Substitutions in a nanobody designed against a mycobacterial TPM domain

The target was a TPM domain-containing protein from Mycobacterium, or possibly one domain of it.

Target sequence: MLSPDERREVERALAALRDGRGIRLWVVYVKDFGGLKPFRWAEDTMRANGFGETDAILAVATEDRTFSFRVPGAAINGTGIDVETIRRDGIGPAVARREWPRAAIAAARGLNMTPG

Starting nanobody, numbered sequentially along the chain: QVQLQESGGGLVQAGGSLRLSCTYSGQRSNSNIMGWFRQAPGKERETVATINIRSGSTQYADAVKGRFTISRDNAKDTVYLEMNSLKPEDTAVYYCASEIGLTTGPSLWNWGQGTQVTVSS

A model of the two together, with the target as the first chain:
Amino acid sequence: MLSPDERREVERALAALRDGRGIRLWVVYVKDFGGLKPFRWAEDTMRANGFGETDAILAVATEDRTFSFRVPGAAINGTGIDVETIRRDGIGPAVARREWPRAAIAAARGLNMTPG
Amino acid sequence: QVQLQESGGGLVQAGGSLRLSCTYSGQRSNSNIMGWFRQAPGKERETVATINIRSGSTQYADAVKGRFTISRDNAKDTVYLEMNSLKPEDTAVYYCASEIGLTTGPSLWNWGQGTQVTVSS
């Protein structure tokens, strides 16, 4: 799935996000969402794992090339970050091309942007 | 998602033994990792033991090493936790868990409903 170097690059981006904005981004890869809509799967998973107001998830179904990117409003309130832009311009293209580490990095770096 | 059913909890005297069982069914994730966790009142849920159900490789929390054994029976789709030399501080709700997918950070889990273990002095 991810090489050791790719995993380290993703982990660095996740750590930078936590340090910069206090957001824990959980990245998970599954084969498929078991017949659930991506949104439903992600919400069920967040609830089952006790996600708080600063916990976000990127769930990727690698066989279907679909994803759900869920970011609590409280985590980005007042930042100017546009989650739909991150999904459309970063995550979606990477998932469509099966570039799994790039999808995670796009999510993490998108949330860690400093509007200029 | 996988369905998990724990059994085998109960009341036992300090120094006693219990065996917990977890049967699993339904669609499993890509991960082969299953485990037992526990949560005492007012405390956070903590890992007790994990097992890779394909390789048989195990890991244990320090507090239970030498006293607890995690094992599997793949023919029965079951994971066990053999608990010996039980202490009052082992009192908790014990949860079976199955790892969800492959993660790049901390693990996410599917959880069973839990089984109570109470160790009296």
């Amino acid at each position: 799935m991810l090489s050791p170097d790719e995993r380290r690059e993703v982990e660095r981006a996740l750590a930078a996000l936590r340090d910069g904005r206090g957001i824990r981004l959980w990245v998970v890869y599954v084969k498929d969402f078991g017949g659930l809509k991506p949104f439903r799967w992600a919400e069920d998973t967040m609830r089952a794992n006790g996600f708080g107001e600063t916990d976000a998830i990127l769930a990727v179904a690698t066989e279907d090339r679909t994803f759900s990117f869920r970011v609590p409003g409280a985590a980005i309130n007042g930042t100017g970050i546009d989650v739909e832009t991150i999904r459309r311009d970063g995550i979606g293209p990477a998932v469509a091309r099966r570039e799994w580490p790039r999808a995670a990095i796009a999510a993490a770096r998108g949330l860690n942007m400093t509007p200029g | 998602q996988v369905q998990l059913q724990e059994s085998g909890g109960g009341l036992v005297q300090a120094g006693g033994s219990l065996r917990l069982s977890c049967t699993y069914s339904g669609q499993r994730s890509n991960s082969n990792i299953m485990g037992w966790f526990r949560q005492a009142p007012g405390k956070e849920r903590e890992t007790v033991a994990t097992i890779n159900i394909r390789s048989g490789s195990t890991q244990y929390a320090d507090a239970v090493k030498g006293r607890f054994t995690i094992s599997r029976d793949n023919a029965k789709d079951t994971v066990y936790l053999e608990m010996n030399s039980l202490k009052p501080e082992d009192t908790a709700v014990y949860y079976c868990a199955s790892e969800i997918g492959l993660t790049t950070g901390p693990s996410l889990w599917n959880w069973g409903q839990g089984t109570q273990v109470t160790v009296s002095s």

All structures, contacts and binding outcomes here are predictions from a modeled interface, not measurements.

The first variant, L108Q in the nanobody's CDR3, was predicted to impair binding severely. In the starting design, L108 lay against the target's W26, N49 and F51, whereas the glutamine variant could not be placed on the target with confidence. Glutamine is close to leucine in size but ends in a polar amide, which is probably costly to bury beside two aromatic rings. The starting design remained the parent, the best design so far on which the next variant was built.

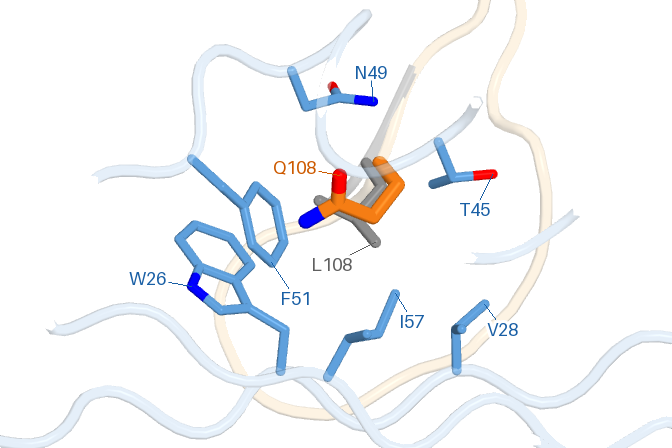
L108Q laid onto the parent's pose near target W26, N49 and F51, with the old side chain gray, the new one orange and the target's residues blue. In every panel, a dashed line is a polar contact in that particular model; only those that persist from model to model count as bonds in the text.

L102F, also in CDR3, scored above the parent and was carried forward. The leucine had been held by a backbone-to-backbone hydrogen bond with Y29, on a strand of the target. Phenylalanine kept that bond and added packing against target M1, L2, R7 and Y29, while nanobody Q27 gained a hydrogen bond to target D32. In this background, the larger ring plausibly helped by covering surface that leucine had left open.

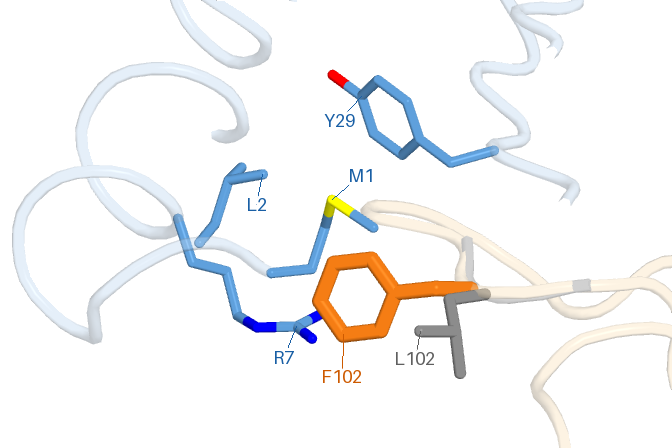
L102F with target M1, L2, R7 and Y29.

The next variant combined G101F and P106Y in CDR3 and ranked far lower than the parent. Nanobody G101 had only grazed target Y29 and V30, and P106 had rested on target W26. No reliable pose emerged with the two aromatic replacements. Glycine permits unusual backbone angles and proline restricts them, so either loss could have reshaped the loop, but the two effects could not be separated. Neither substitution was kept.

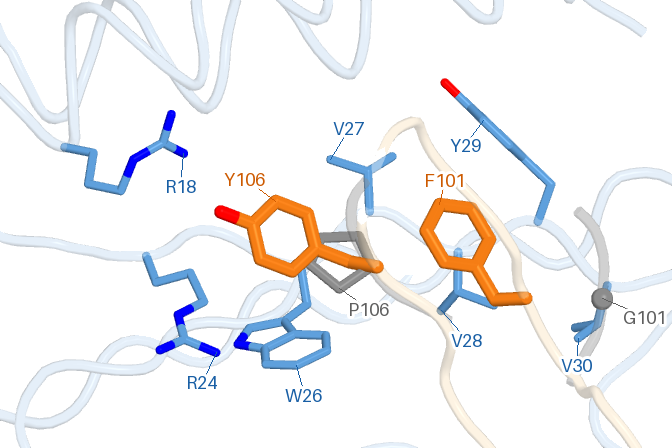
G101F and P106Y laid onto the parent's pose, with target residues including W26, Y29 and V30.

N30F in CDR1, together with I100A in CDR3, gave a better predicted binder that became the parent. Where N30 had made only glancing contact with target M1 and K31, F30 settled against M1, Y29, V30, K31 and T62. At nanobody position 100, alanine kept isoleucine's contact with target W41 but gave up V28. Elsewhere, nanobody R28 formed a salt bridge with target D32, replacing the hydrogen bond from Q27, and nanobody L108 reached target T45. The broad packing of F30 is an attractive explanation, although this pair alone could not show which substitution mattered.

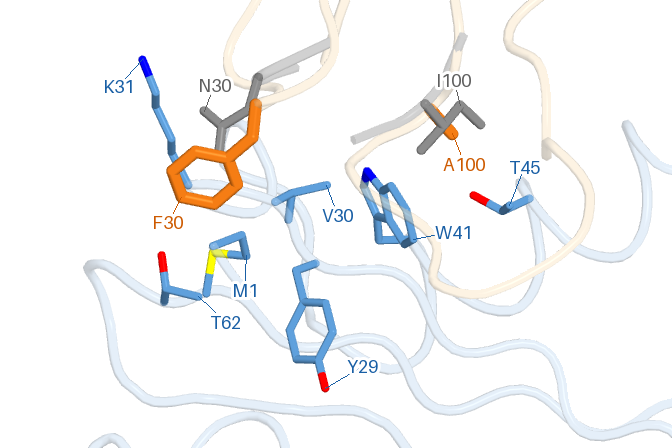
N30F and I100A with target M1, Y29, V30, K31, W41, T45 and T62.

T104V in CDR3 was predicted to strengthen binding and was adopted. Threonine had packed against target V10 alone. Valine lay against V10, E11 and L14 on the target's helix and made a backbone-to-backbone hydrogen bond with V27 on its strand. The two side chains have nearly the same shape, with a methyl in valine where threonine has a hydroxyl. The gain therefore suggests that a compact nonpolar group sat better here and let the backbones pair.

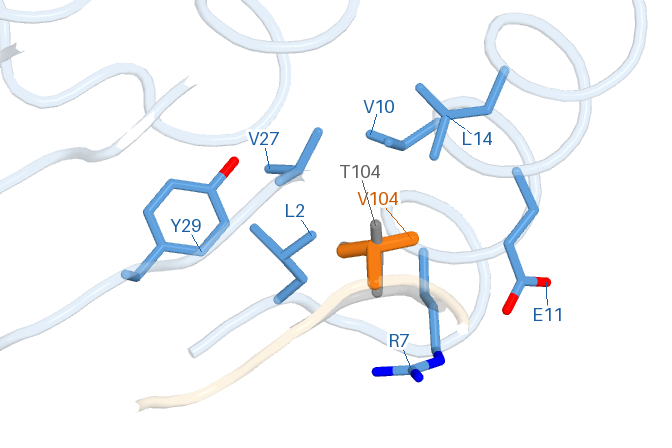
T104V with target residues including V10, E11, L14 and V27.

With P106E, the design scored far below the parent, so proline stayed. Glutamate preserved the contact with target W26 and added a salt bridge to target R24, but the nanobody shifted on the target. Its E99 paired with target R7, and its F102 traded target M1 for R7 and V10. Its R28 lost both a backbone hydrogen bond with target K31 and the salt bridge with D32. The new charge pairs apparently could not make up for the loop shape that proline had supported.

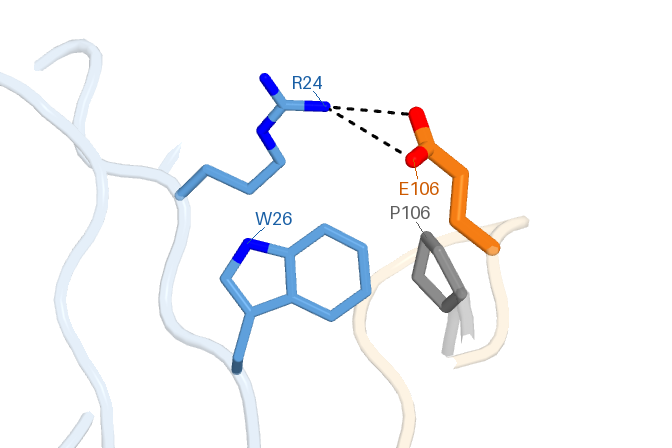
P106E with target R24 and W26.

Making V104W and S107L together in CDR3 was predicted to weaken binding greatly, and both were dropped. Tryptophan touched more of the target than valine had, adding L2, V27 and Y29 and a hydrogen bond to the backbone of R7, but it lost the backbone pairing with V27. Nanobody position 107 stayed peripheral, brushing target W26 as serine and N49 as leucine. Nanobody R28 again lost its links to target K31 and D32, and F102 exchanged target M1 for R7. The bulky indole may have pushed the loop off the strand, though S107L could have contributed.

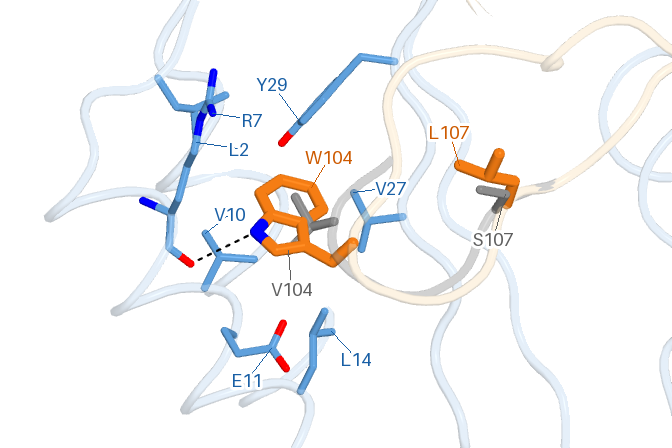
V104W and S107L with target residues including R7, V10, E11, L14 and V27.

T103V in CDR3 made a poorer predicted binder and was not retained. Like threonine, valine packed against target V28 and hydrogen-bonded through its backbone to target R7. The only loss was the neighboring V104's contact with target E11, so the contacts explained little. The same exchange that had helped one residue along did not transfer to this position.

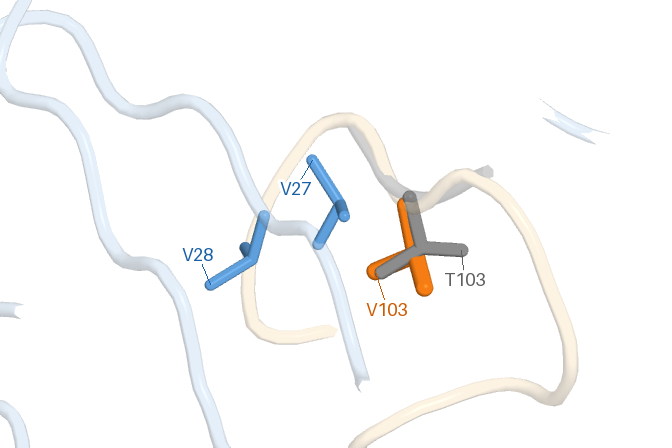
T103V with target V27 and V28.

F102A ranked about level with the parent, which stayed in place. Alanine kept the backbone hydrogen bond with target Y29 but lost the ring's packing against M1, L2 and Y29, and nanobody R28 lost its backbone bond with target K31. Why could a ring that had once helped now be removed? One possibility is that nanobody F30, acquired in the meantime and also touching target M1 and Y29, had made it less important.

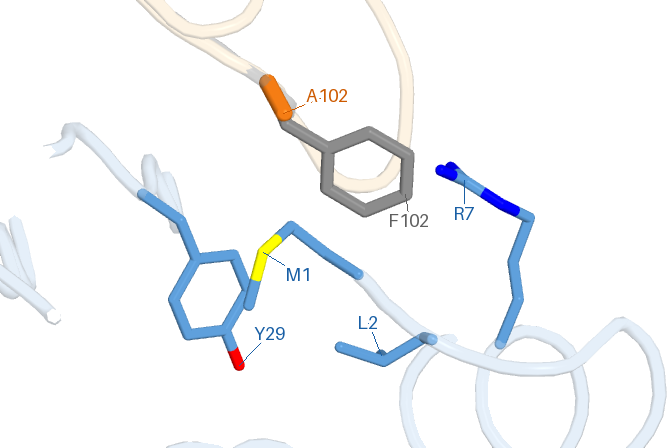
F102A with target M1, L2, R7 and Y29.

F102V left predicted binding essentially unchanged, and the parent kept its phenylalanine. Valine also gave up the side-chain packing while holding the backbone bond with target Y29, this time with no losses elsewhere. Together with the alanine result, this suggested that position 102 now contributed mainly through its backbone.

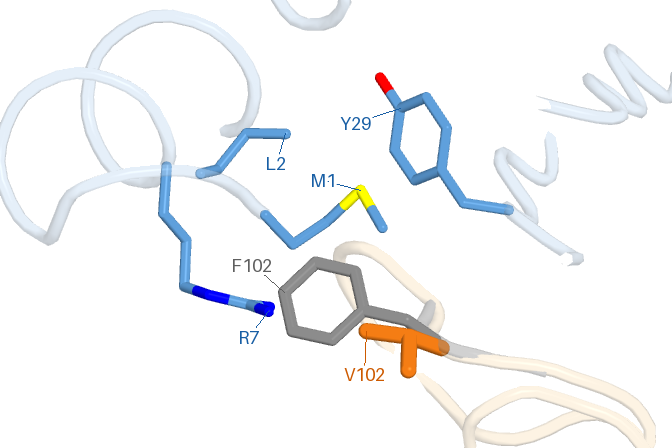
F102V with target M1, L2, R7 and Y29.

A variant carrying F30L and L108F ranked much lower and was set aside. Leucine at position 30 kept most of phenylalanine's partners but no longer reached target T62. F108 kept target W26, V28, T45, N49 and F51 and added I57. However, nanobody V104 lost target E11 and L14, and the framework residue W111 lost its packing against target A48. A larger residue at 108 may have wedged other parts of the interface apart, but the smaller residue at 30 could also have been costly.

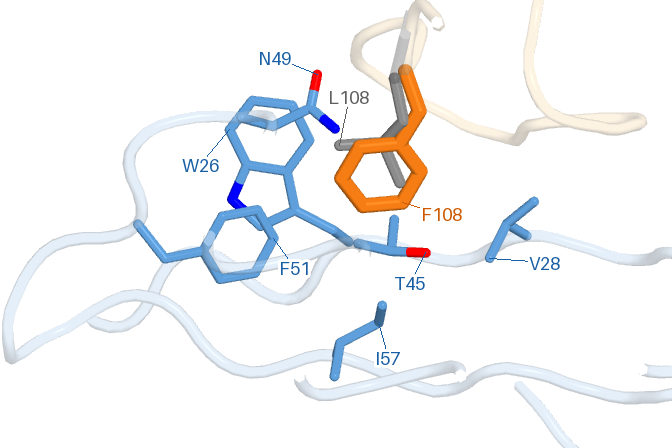
L108F with target W26, V28, T45, N49, F51 and I57.

T103S with L108M was predicted to impair binding substantially, and the parent was unchanged. Methionine touched the same target residues as leucine. Serine, by contrast, left target R7 and V28 for R24 and W26 and hydrogen-bonded to the backbone of L25. Nanobody R28 lost its bonds with target K31 and D32, and V104 lost target E11. These changes suggest a rearranged loop, which could have come from losing threonine's branch, from methionine's flexibility, or from both.

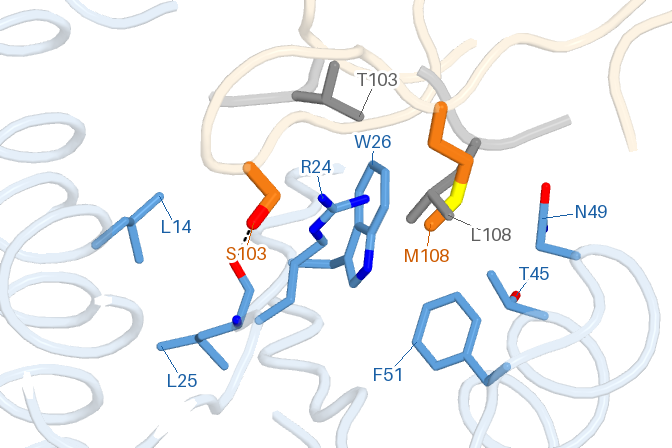
T103S and L108M with target residues including R24, L25, W26, N49 and F51.

G101E scored far below the parent and was discarded. Glycine had sat lightly against target V28, Y29 and V30, and the glutamate variant yielded no trustworthy pose. Both variants that put a side chain at 101, one aromatic and one charged, had now ended this way. The position probably needs glycine's small size or backbone freedom, even though it makes so little contact.

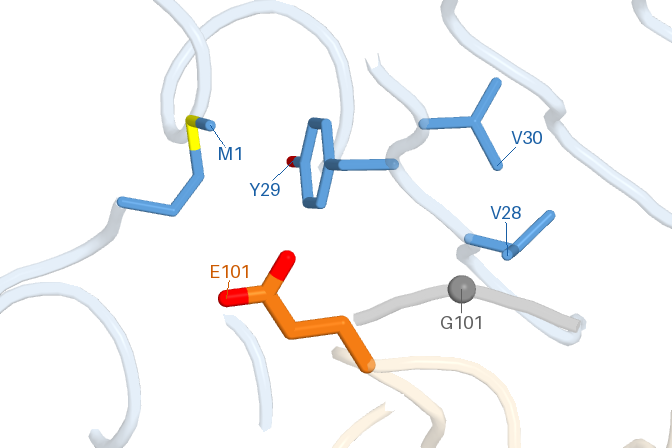
G101E with target M1, V28, Y29 and V30.

A100L combined with T103N was predicted to improve binding, and this variant became the parent. Leucine packed against target W41, as alanine had. Asparagine kept the backbone hydrogen bond to target R7 but lost threonine's contact with V28. In CDR1, nanobody S29 gained packing against target V30 and K31 and a hydrogen bond to the K31 backbone. Meanwhile, nanobody R28 released target K31 and D32, and V104 lost target E11. Leucine may cover the tryptophan more fully, but the contacts did not clearly explain the gain, and neither substitution was tested alone.

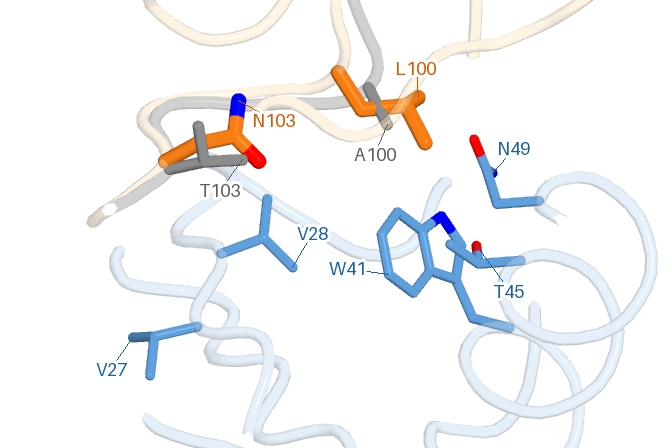
A100L and T103N with target V27, V28, W41, T45 and N49.

Pairing F102L with L108Y produced a far poorer predicted binder, which was not kept. In the parent, F102 had lain against target M1, L2 and Y29, and L108 against target W26, V28, N49 and F51. The variant's placement was too uncertain to compare contacts. Because the starting design had bound in the model with leucine at 102, the bulk and hydroxyl of tyrosine at 108 are the likelier cause, though that remains an inference.

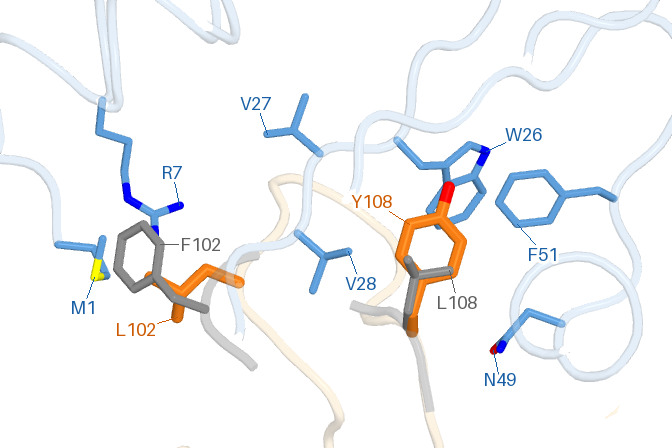
F102L and L108Y laid onto the parent's pose, with target residues including M1, R7, W26, N49 and F51.

F30V was predicted to weaken binding, so phenylalanine stayed. Valine retained only target K31, losing M1, Y29, V30 and T62, and the adjacent nanobody S29 lost its packing and hydrogen bond as well. This single substitution supported the idea that a large ring at position 30 both spans the patch and holds CDR1 against it.

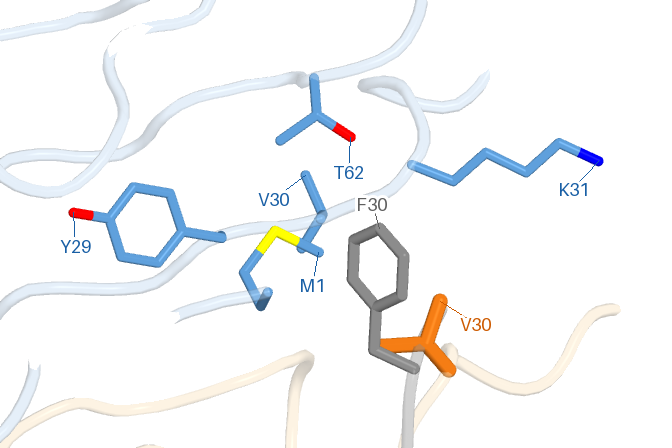
F30V with target M1, Y29, V30, K31 and T62.

The best design overall was the variant that introduced A100L and T103N. It differed from the start by N30F, I100L, L102F, T103N and T104V, ranked far higher, and had a confidently predicted interface.

Final nanobody: QVQLQESGGGLVQAGGSLRLSCTYSGQRSFSNIMGWFRQAPGKERETVATINIRSGSTQYADAVKGRFTISRDNAKDTVYLEMNSLKPEDTAVYYCASELGFNVGPSLWNWGQGTQVTVSS

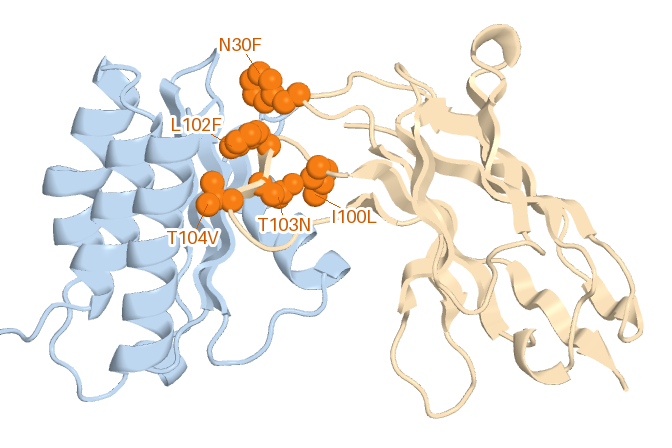
The whole final complex, with the target pale blue, the nanobody pale orange and the side chains that differ from the start as orange spheres.

Against this target, the predictions favor a CDR3 that pairs its backbone with the target's strand, through binder positions 102 and 104 to target Y29 and V27, with well-fitted nonpolar side chains around it. They favor compact valine at 104 against target V10 and V27, and leucine at 108 against target W26, V28, N49 and F51. Every variant that replaced L108 ranked far lower, although only glutamine was tried alone. An aliphatic residue at 100 suits target W41, with leucine alongside N103 ranking best, while 102 accepted phenylalanine, valine or alanine once F30 and V104 were present. In CDR1, the predictions favor phenylalanine at 30, with S29 beside it bonding to the target's K31 backbone. Binder W109 and W111, never varied, add hydrogen bonds at target N49 and A48.

The predictions also favor keeping binder G101 and P106, which probably shape the loop. They argue against charge at those two positions, a polar residue at 108, a small one at 30, valine at 103 and, less certainly, bulky aromatics at 104 or 108. Several variants gained local contacts yet ranked far lower while losing others, so a new contact is best judged by what happens across the whole modeled interface.